# Reading the interface between a minibinder and FliJ

A phenylalanine sits among tyrosines and leucines on the helical surface of FliJ, a flagellar protein from Alcaligenaceae. Against this aromatic patch and its polar surroundings lies a 94-residue minibinder. All structures and binding effects described here are inferred by computation, and none has been measured.

Target sequence: MNKAHAFQALMNLARHAAQKAGKELYLLANERQRAQAQLTLLHDYRLDYARRLQQAVQIGLPASSLKNFRQFITTLDAAISQQSHVVARQETQVREKRQYWQTGKRRLNAFEALETRARSRQRELENRSEQIANDETSARMHYMHNT

Starting binder: ARRDDRRDARAVRRFFSSMRRAARRVARLLRQLVRDALGDDDDDDDDDESSDRRRLRRSEAESAARILEALAKAFSSAERSFEEADDEAERRLA

Predicted complex (target, then binder):
Amino acid sequence: MNKAHAFQALMNLARHAAQKAGKELYLLANERQRAQAQLTLLHDYRLDYARRLQQAVQIGLPASSLKNFRQFITTLDAAISQQSHVVARQETQVREKRQYWQTGKRRLNAFEALETRARSRQRELENRSEQIANDETSARMHYMHNT
Amino acid sequence: ARRDDRRDARAVRRFFSSMRRAARRVARLLRQLVRDALGDDDDDDDDDESSDRRRLRRSEAESAARILEALAKAFSSAERSFEEADDEAERRLA
């Protein structure tokens, strides 16, 4: 494979890698958003159940019923704690994938800048070659006319 | 007095019935969290992550799922307890 085809192959691989990383980042961000929404629902339930505990106390429920209700809230707090850890882990995953995607994007931009400079240099060389050929044609036509 | 006792019993019954439904909602949510923690069943072999990092992520996901499933079972048990309390309150009205 000559160098021009090898460079284009590297560009295509970098483009595919950046696109894949971007898709993976999008999916991870959606998972984090969903997990956060579920954590918010757990917090909403916790607030509702705190109000229900106040109602149970006002009704004068037996101590055994209040114990069961307090244990229910304690278990809910454990669920909130566990889901908070899940969300924190996903936030780290999103941050790491974003950094990975940004690095790939910078690499792709660097390859594209090199390609742009190479294309501009090639066009400049082609313009000079065309100008030289045009000058030679004009000189040959002038010579032909005068002879 | 007797009318007051019946009114109090109906209020207690409505409370336990409401708590039974709440426990069921939480158990359902926690079971969904278990499914989410385990992720899809897809094994993405195309992942660029190292095998050590992948192994750690799976271990953390399985640990989270075990805890959330235990909590879901606890809320299902709470649902049954509130149902029993509701049934007891109903018997006292009869």

The binder's first helix runs along target Y45, Y49 and R52, its second passes target A79, Q82 and R89, and both touch target F72. Every mutation is in the binder. Each variant is built from and compared with the incumbent, the best design so far.

## L33->K

Here L33->K is examined, and predicted binding is greatly diminished. Binder L33, in the first helix, rests against target Q38 and Q83. The lysine variant has no reliable pose, so its contacts are unknown, but a charge may be costly in a partly enclosed spot. The starting design stays.

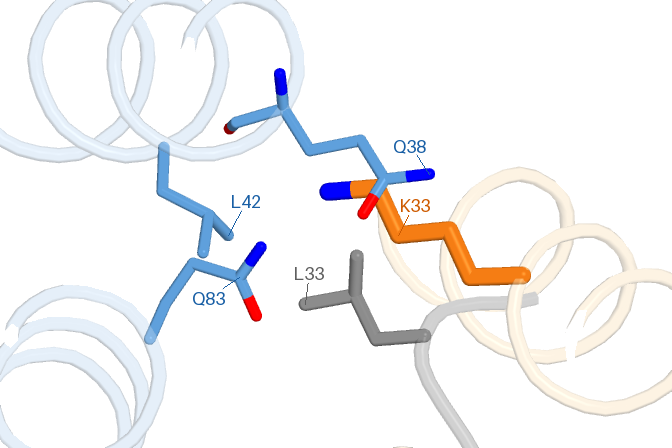
L33->K beside target Q38, L42 and Q83, with the old side chain gray, the new one orange and target residues blue. Only one of the repeated predictions is pictured each time, with dashes for its possible hydrogen bonds; only those that persist from model to model count as bonds in the text.

## V26->D

For V26->D, the predicted outcome is a large loss of affinity. Binder V26 lies against target Y45 and Y49, and with aspartate the complex cannot be modelled convincingly. Burying a carboxylate against aromatic rings probably costs hydration with little in return. The valine remains.

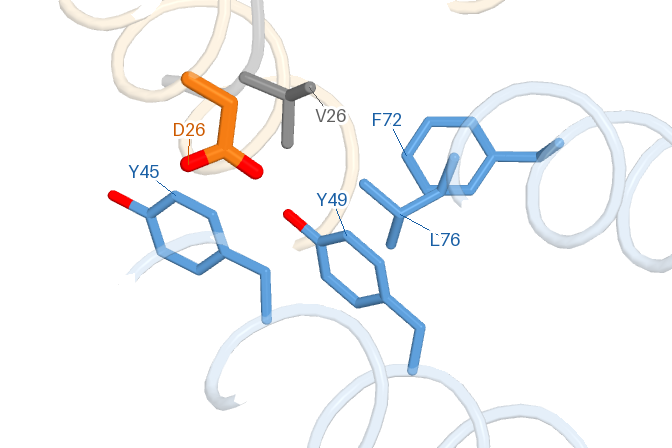
V26->D, overlaid on the earlier pose, with target Y45, Y49, F72 and L76.

## I67->F and A78->S

The computed effect of I67->F with A78->S is strongly unfavorable for binding. In the binder's second helix, I67 touches target Q82 and A78 touches target F72. No dependable pose emerges. The ring may crowd the interface or the hydroxyl may suit it poorly, but the two cannot be separated, and neither is kept.

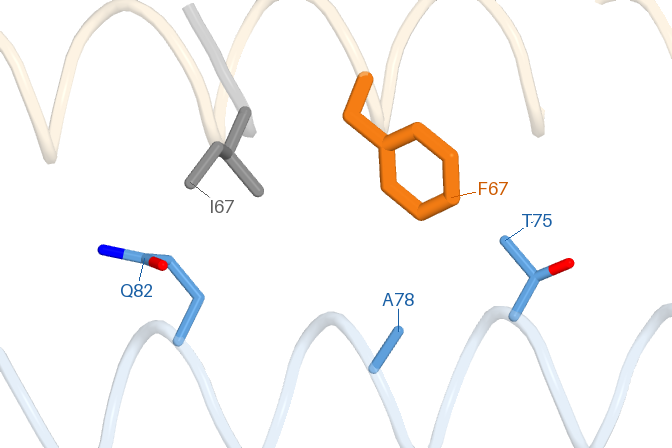
I67->F, overlaid on the earlier pose, with target T75, A78 and Q82.

## A22->L

With A22->L, predicted binding is greatly enhanced. Binder A22 touches target Y49 and hydrogen-bonds to it through the backbone. Leucine drops that bond but reaches target Y45, Y49 and F72, apparently filling space that a methyl group leaves open.

The gain comes despite losses elsewhere: binder F16 leaves target S65, binder M19 leaves target F69, and binder D48 loses its hydrogen bond to target Y100. This variant becomes the incumbent.

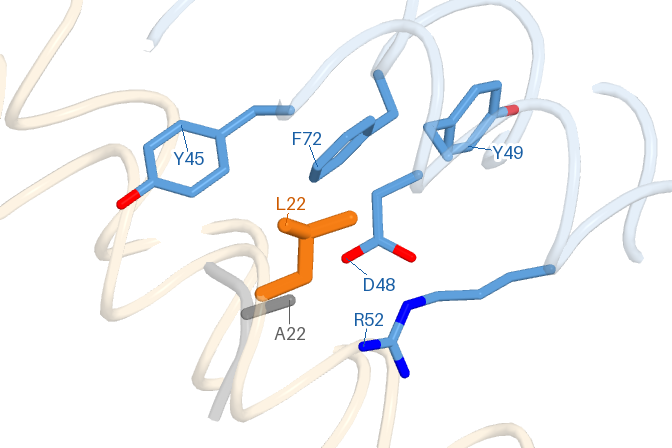
A22->L among target Y45, D48, Y49, R52 and F72.

## D8->Y

For D8->Y, the prediction is essentially no change in affinity. Binder D8, early in the first helix, only grazes target I59. Tyrosine settles against it, and binder D36 adds packing on target R34. Contact at this edge seems to be worth little, and the incumbent stands.

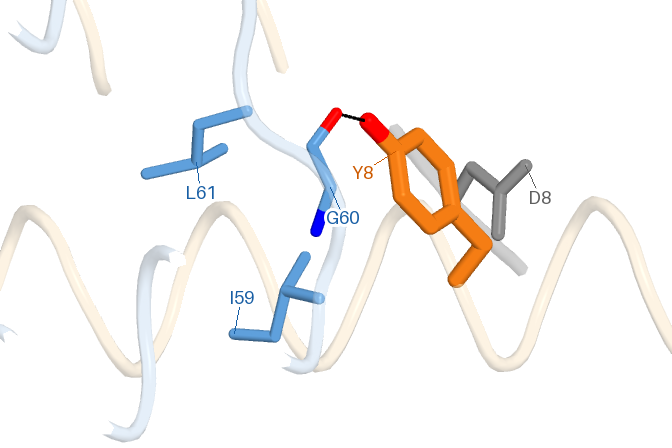
D8->Y near target I59, G60 and L61.

## L22->I and V26->I

The modelled effect of L22->I with V26->I is unfavorable for binding. Binder position 22 keeps target Y49 but trades Y45 and F72 for R52, while position 26 extends from target Y45 to Y49 and L76. Binder F82 also leaves target F72. Isoleucine branches closer to the backbone than leucine and may fit position 22 less well, though either mutation could be responsible. Both are dropped.

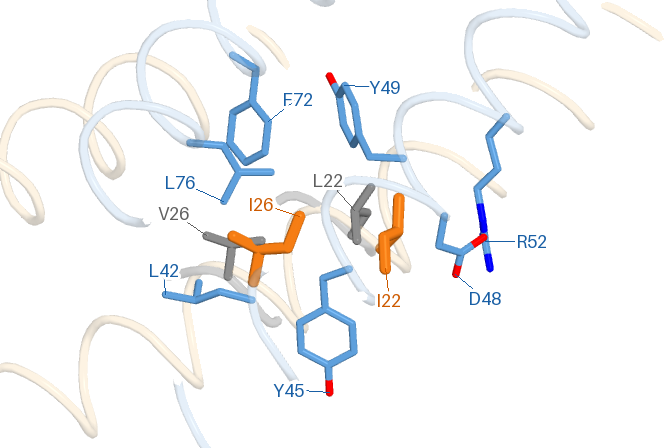
L22->I and V26->I with target Y45, Y49, R52, F72 and L76.

## L29->I and I67->Q

Here L29->I and I67->Q are examined together, and predicted binding falls sharply. Binder position 29 keeps target L41, L42 and Y45 but loses Q38. Glutamine at binder position 67 hardly reaches target Q82, on which isoleucine rests. Packing thins on both helices, which may explain the loss without showing which change matters more. The incumbent is unchanged.

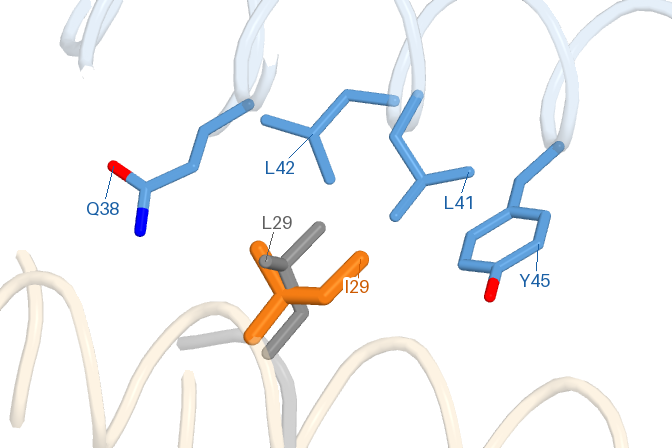
L29->I beside target Q38, L41, L42 and Y45.

## D36->L

For D36->L, the predicted outcome is a loss of affinity. Binder D36, toward the end of the first helix, forms a salt bridge with target R34 and a hydrogen bond with target Q38. Leucine can make neither and finds no lasting contact. This spot appears to favor polar pairing, so the aspartate stays.

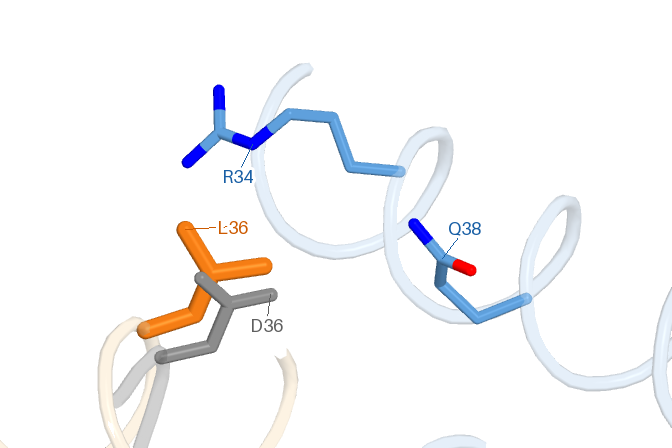
D36->L near target R34 and Q38.

## V26->E

The computed effect of V26->E is strongly unfavorable for binding. The incumbent's V26 sits against target Y45, whereas the glutamate variant yields no trustworthy pose. A longer acid fails just as aspartate does, suggesting that charge is the difficulty. The mutation is discarded.

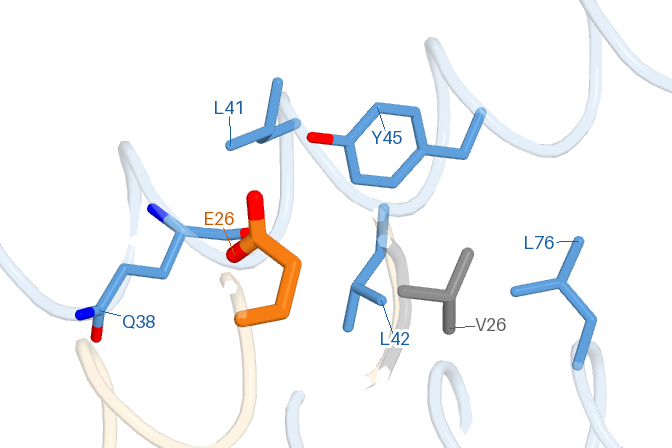
V26->E, overlaid on the earlier pose, with target L41, L42, Y45 and L76.

## L22->A and D36->S

With L22->A and D36->S, predicted binding is greatly diminished. Alanine gives up the leucine's hold on target Y45, Y49 and F72. Serine loses the salt bridge to target R34 and only brushes Q38. Binder M19 regains target F69, but binder F82 leaves F72. The earlier single mutations suggest that both changes could contribute, and neither is kept.

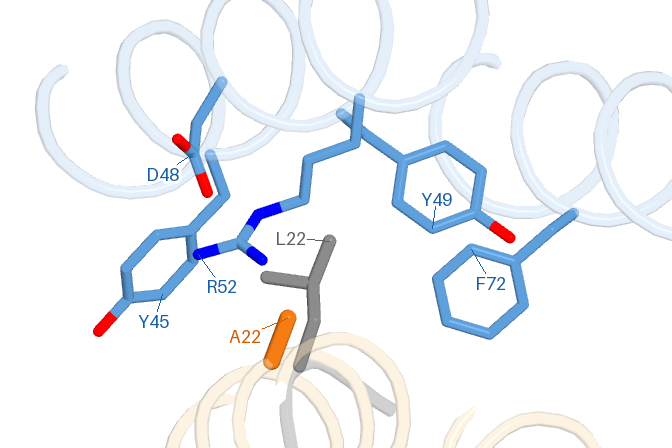
L22->A among target Y45, Y49, R52 and F72.

## L33->I and A64->M

For L33->I with A64->M, the prediction is a gain of affinity. Binder I33 preserves the leucine's contacts with target Q38 and Q83. In the second helix, A64 scarcely reaches target Q82 and R89, while methionine lies against A79, Q82 and Q83.

The pose also shifts. Binder L22 trades target F72 for D48 and R52, and binder V26 picks up F72. Binder L68 and L71 release target Q82 and A78, respectively. The flexible methionine plausibly fills a gap, but neither mutation is tested alone, so the credit belongs to the pair. Both enter the new incumbent.

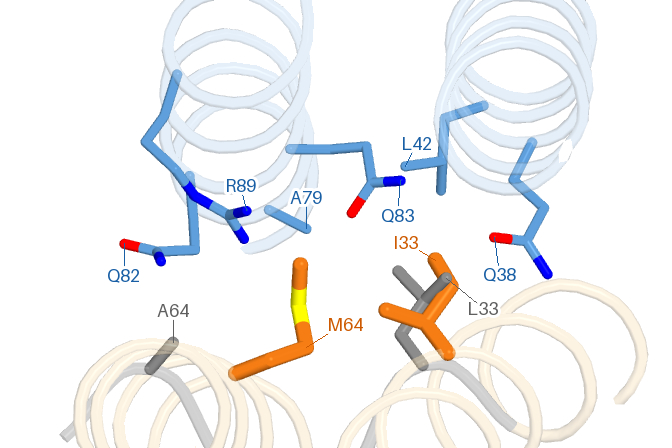
L33->I and A64->M with target Q38, L42, A79, Q82 and Q83.

## D8->Y and A23->F

The modelled effect of D8->Y with A23->F is about neutral for binding. Tyrosine again reaches target I59, where aspartate now has no stable contact, and binder A11 and F15 join it. Phenylalanine at position 23 touches target F72, as alanine does. Meanwhile binder V26 loses target F72, L22 loses R52 and F75 loses F69. Gains and losses may cancel, and the incumbent stays.

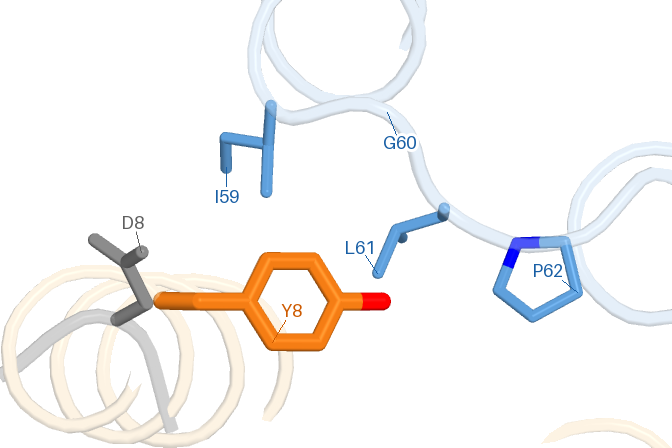
D8->Y beside target I59, G60, L61 and P62.

## F15->H and R57->N

Here F15->H and R57->N are examined, and predicted binding is largely unaffected. Binder F15 nestles among target R52, L53, A56, L61, L66 and F69, while histidine meets Q55 and I59 instead. Binder position 57 swaps a salt bridge with target E31 for a hydrogen bond to R89. The contacts do not readily explain why losing so much packing is tolerated. The pair is not adopted.

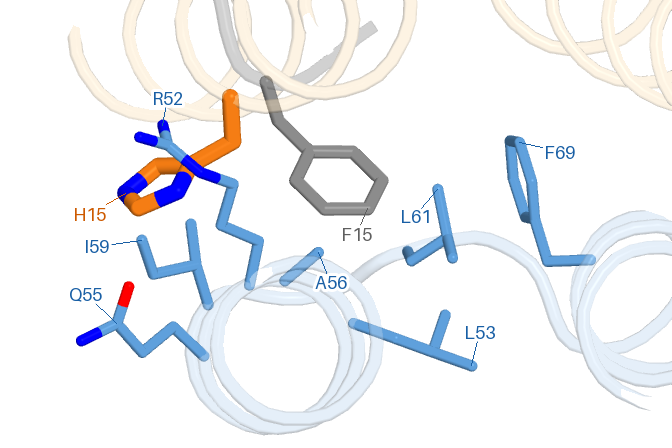
F15->H with target R52, L53, Q55, A56, I59, L61 and F69.

## F15->I and L29->Y

For F15->I with L29->Y, the predicted outcome is little change in affinity. Binder I15 touches target R52, Q55 and A56, and binder D8, A11 and V12 gain target I59, perhaps offsetting the lost ring. Binder Y29 keeps the leucine's partners, target Q38, L41, L42 and Y45, suggesting room for a larger side chain. The incumbent holds.

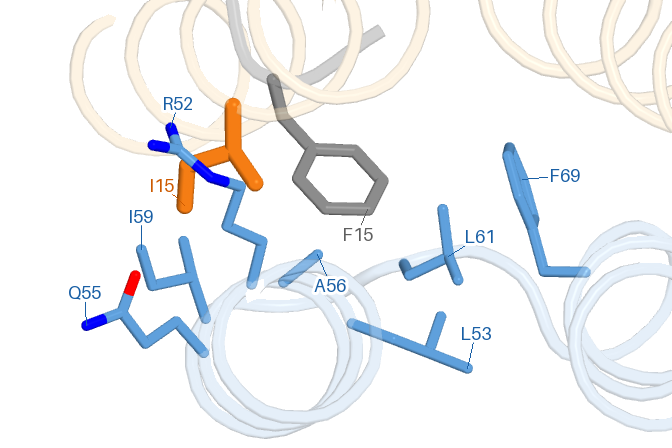
F15->I with target R52, Q55, A56, I59, L61 and F69.

## R53->Y and L56->K

The computed effect of R53->Y with L56->K is roughly neutral for binding. In the binder's second helix, R53 just skims target Q93, whereas tyrosine rests on it and hydrogen-bonds to target E96. Lysine loses the contact that binder L56 makes with the positively charged target R89. These changes may balance or may both be minor, and neither is carried forward.

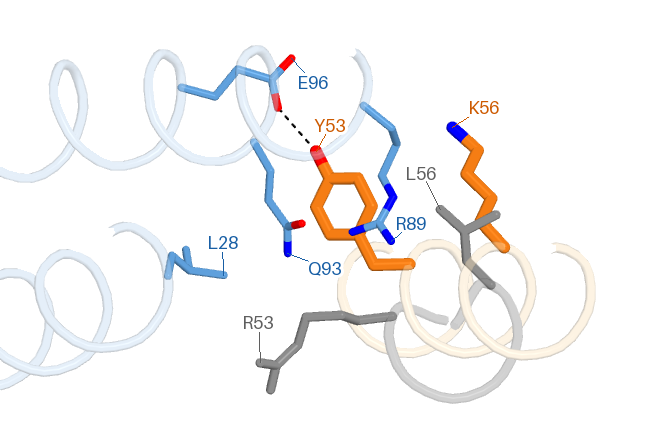
R53->Y and L56->K near target R89, Q93 and E96.

## V26->I

With V26->I alone, predicted binding is about the same. Isoleucine retains target Y45 and F72 and adds L76, which binder L71 also reaches. The extra carbon seems to fit without helping, so valine stays. This hints that L22->I drove the earlier paired loss, although the incumbent has changed since then.

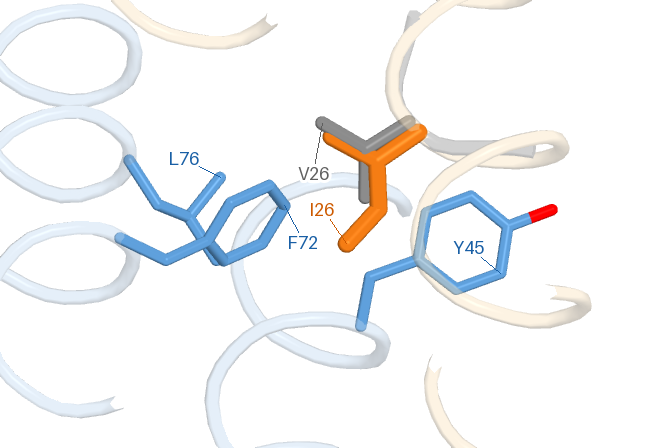
V26->I with target Y45, F72 and L76.

## R25->K

For R25->K, the prediction is no appreciable change in affinity. Both side chains lie against target Y45 from the binder's first helix. Each offers a long carbon stem and a positive tip, which probably makes them interchangeable here. Arginine is retained.

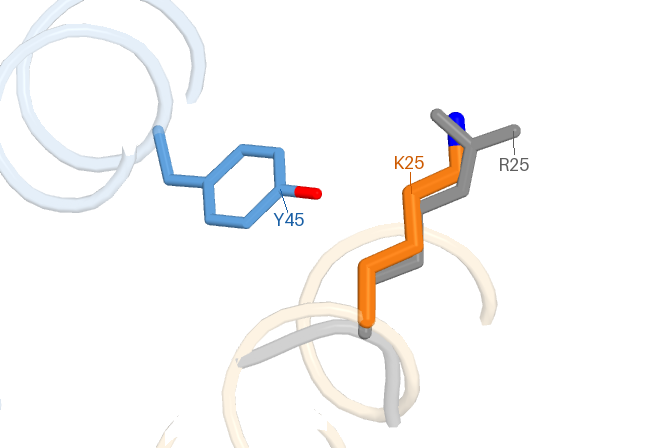
R25->K against target Y45.

## Q32->L

The modelled effect of Q32->L is about neutral for binding. Glutamine and leucine alike make only glancing contact with target R34 and Q38, so binder position 32 seems too peripheral for the swap to matter. The incumbent stands.

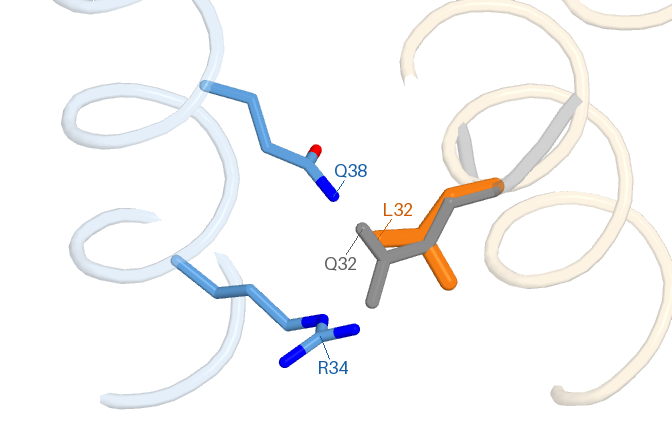
Q32->L near target R34 and Q38.

## The final design

The best design carries A22->L, L33->I and A64->M. It is predicted to bind far better than the starting design, and its interface is modelled with confidence.

Final binder: ARRDDRRDARAVRRFFSSMRRLARRVARLLRQIVRDALGDDDDDDDDDESSDRRRLRRSEAESMARILEALAKAFSSAERSFEEADDEAERRLA

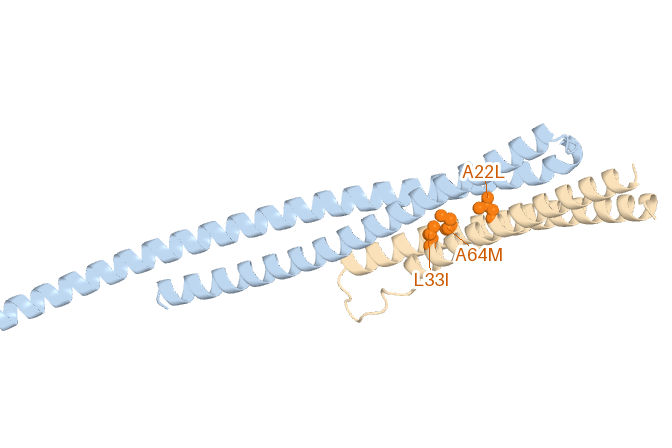
The final complex, with the target pale blue, the binder pale orange and side chains that differ from the start as orange spheres.

## What FliJ wants from a binder

The predictions favor a hydrophobic stripe along the aromatic patch formed by target Y45, Y49 and F72. Leucine at binder position 22 gives the clearest single gain, and valine or isoleucine suits position 26. Further along, they favor I33 and M64 together, against target Q38, A79, Q82 and Q83, followed by an aspartate at position 36 to pair with target R34 and Q38. Binder I67 is worth preserving, though the evidence comes only from paired mutations.

The changes to avoid are acids at position 26, lysine at 33, alanine at 22 and leucine at 36. Added contacts with target I59 or Q93 bring no net predicted benefit in these variants, and binder positions 15, 25 and 32 tolerate the substitutions tried. Overall, the predictions favor well-fitted nonpolar side chains in the middle of the interface and a complementary charge near target R34.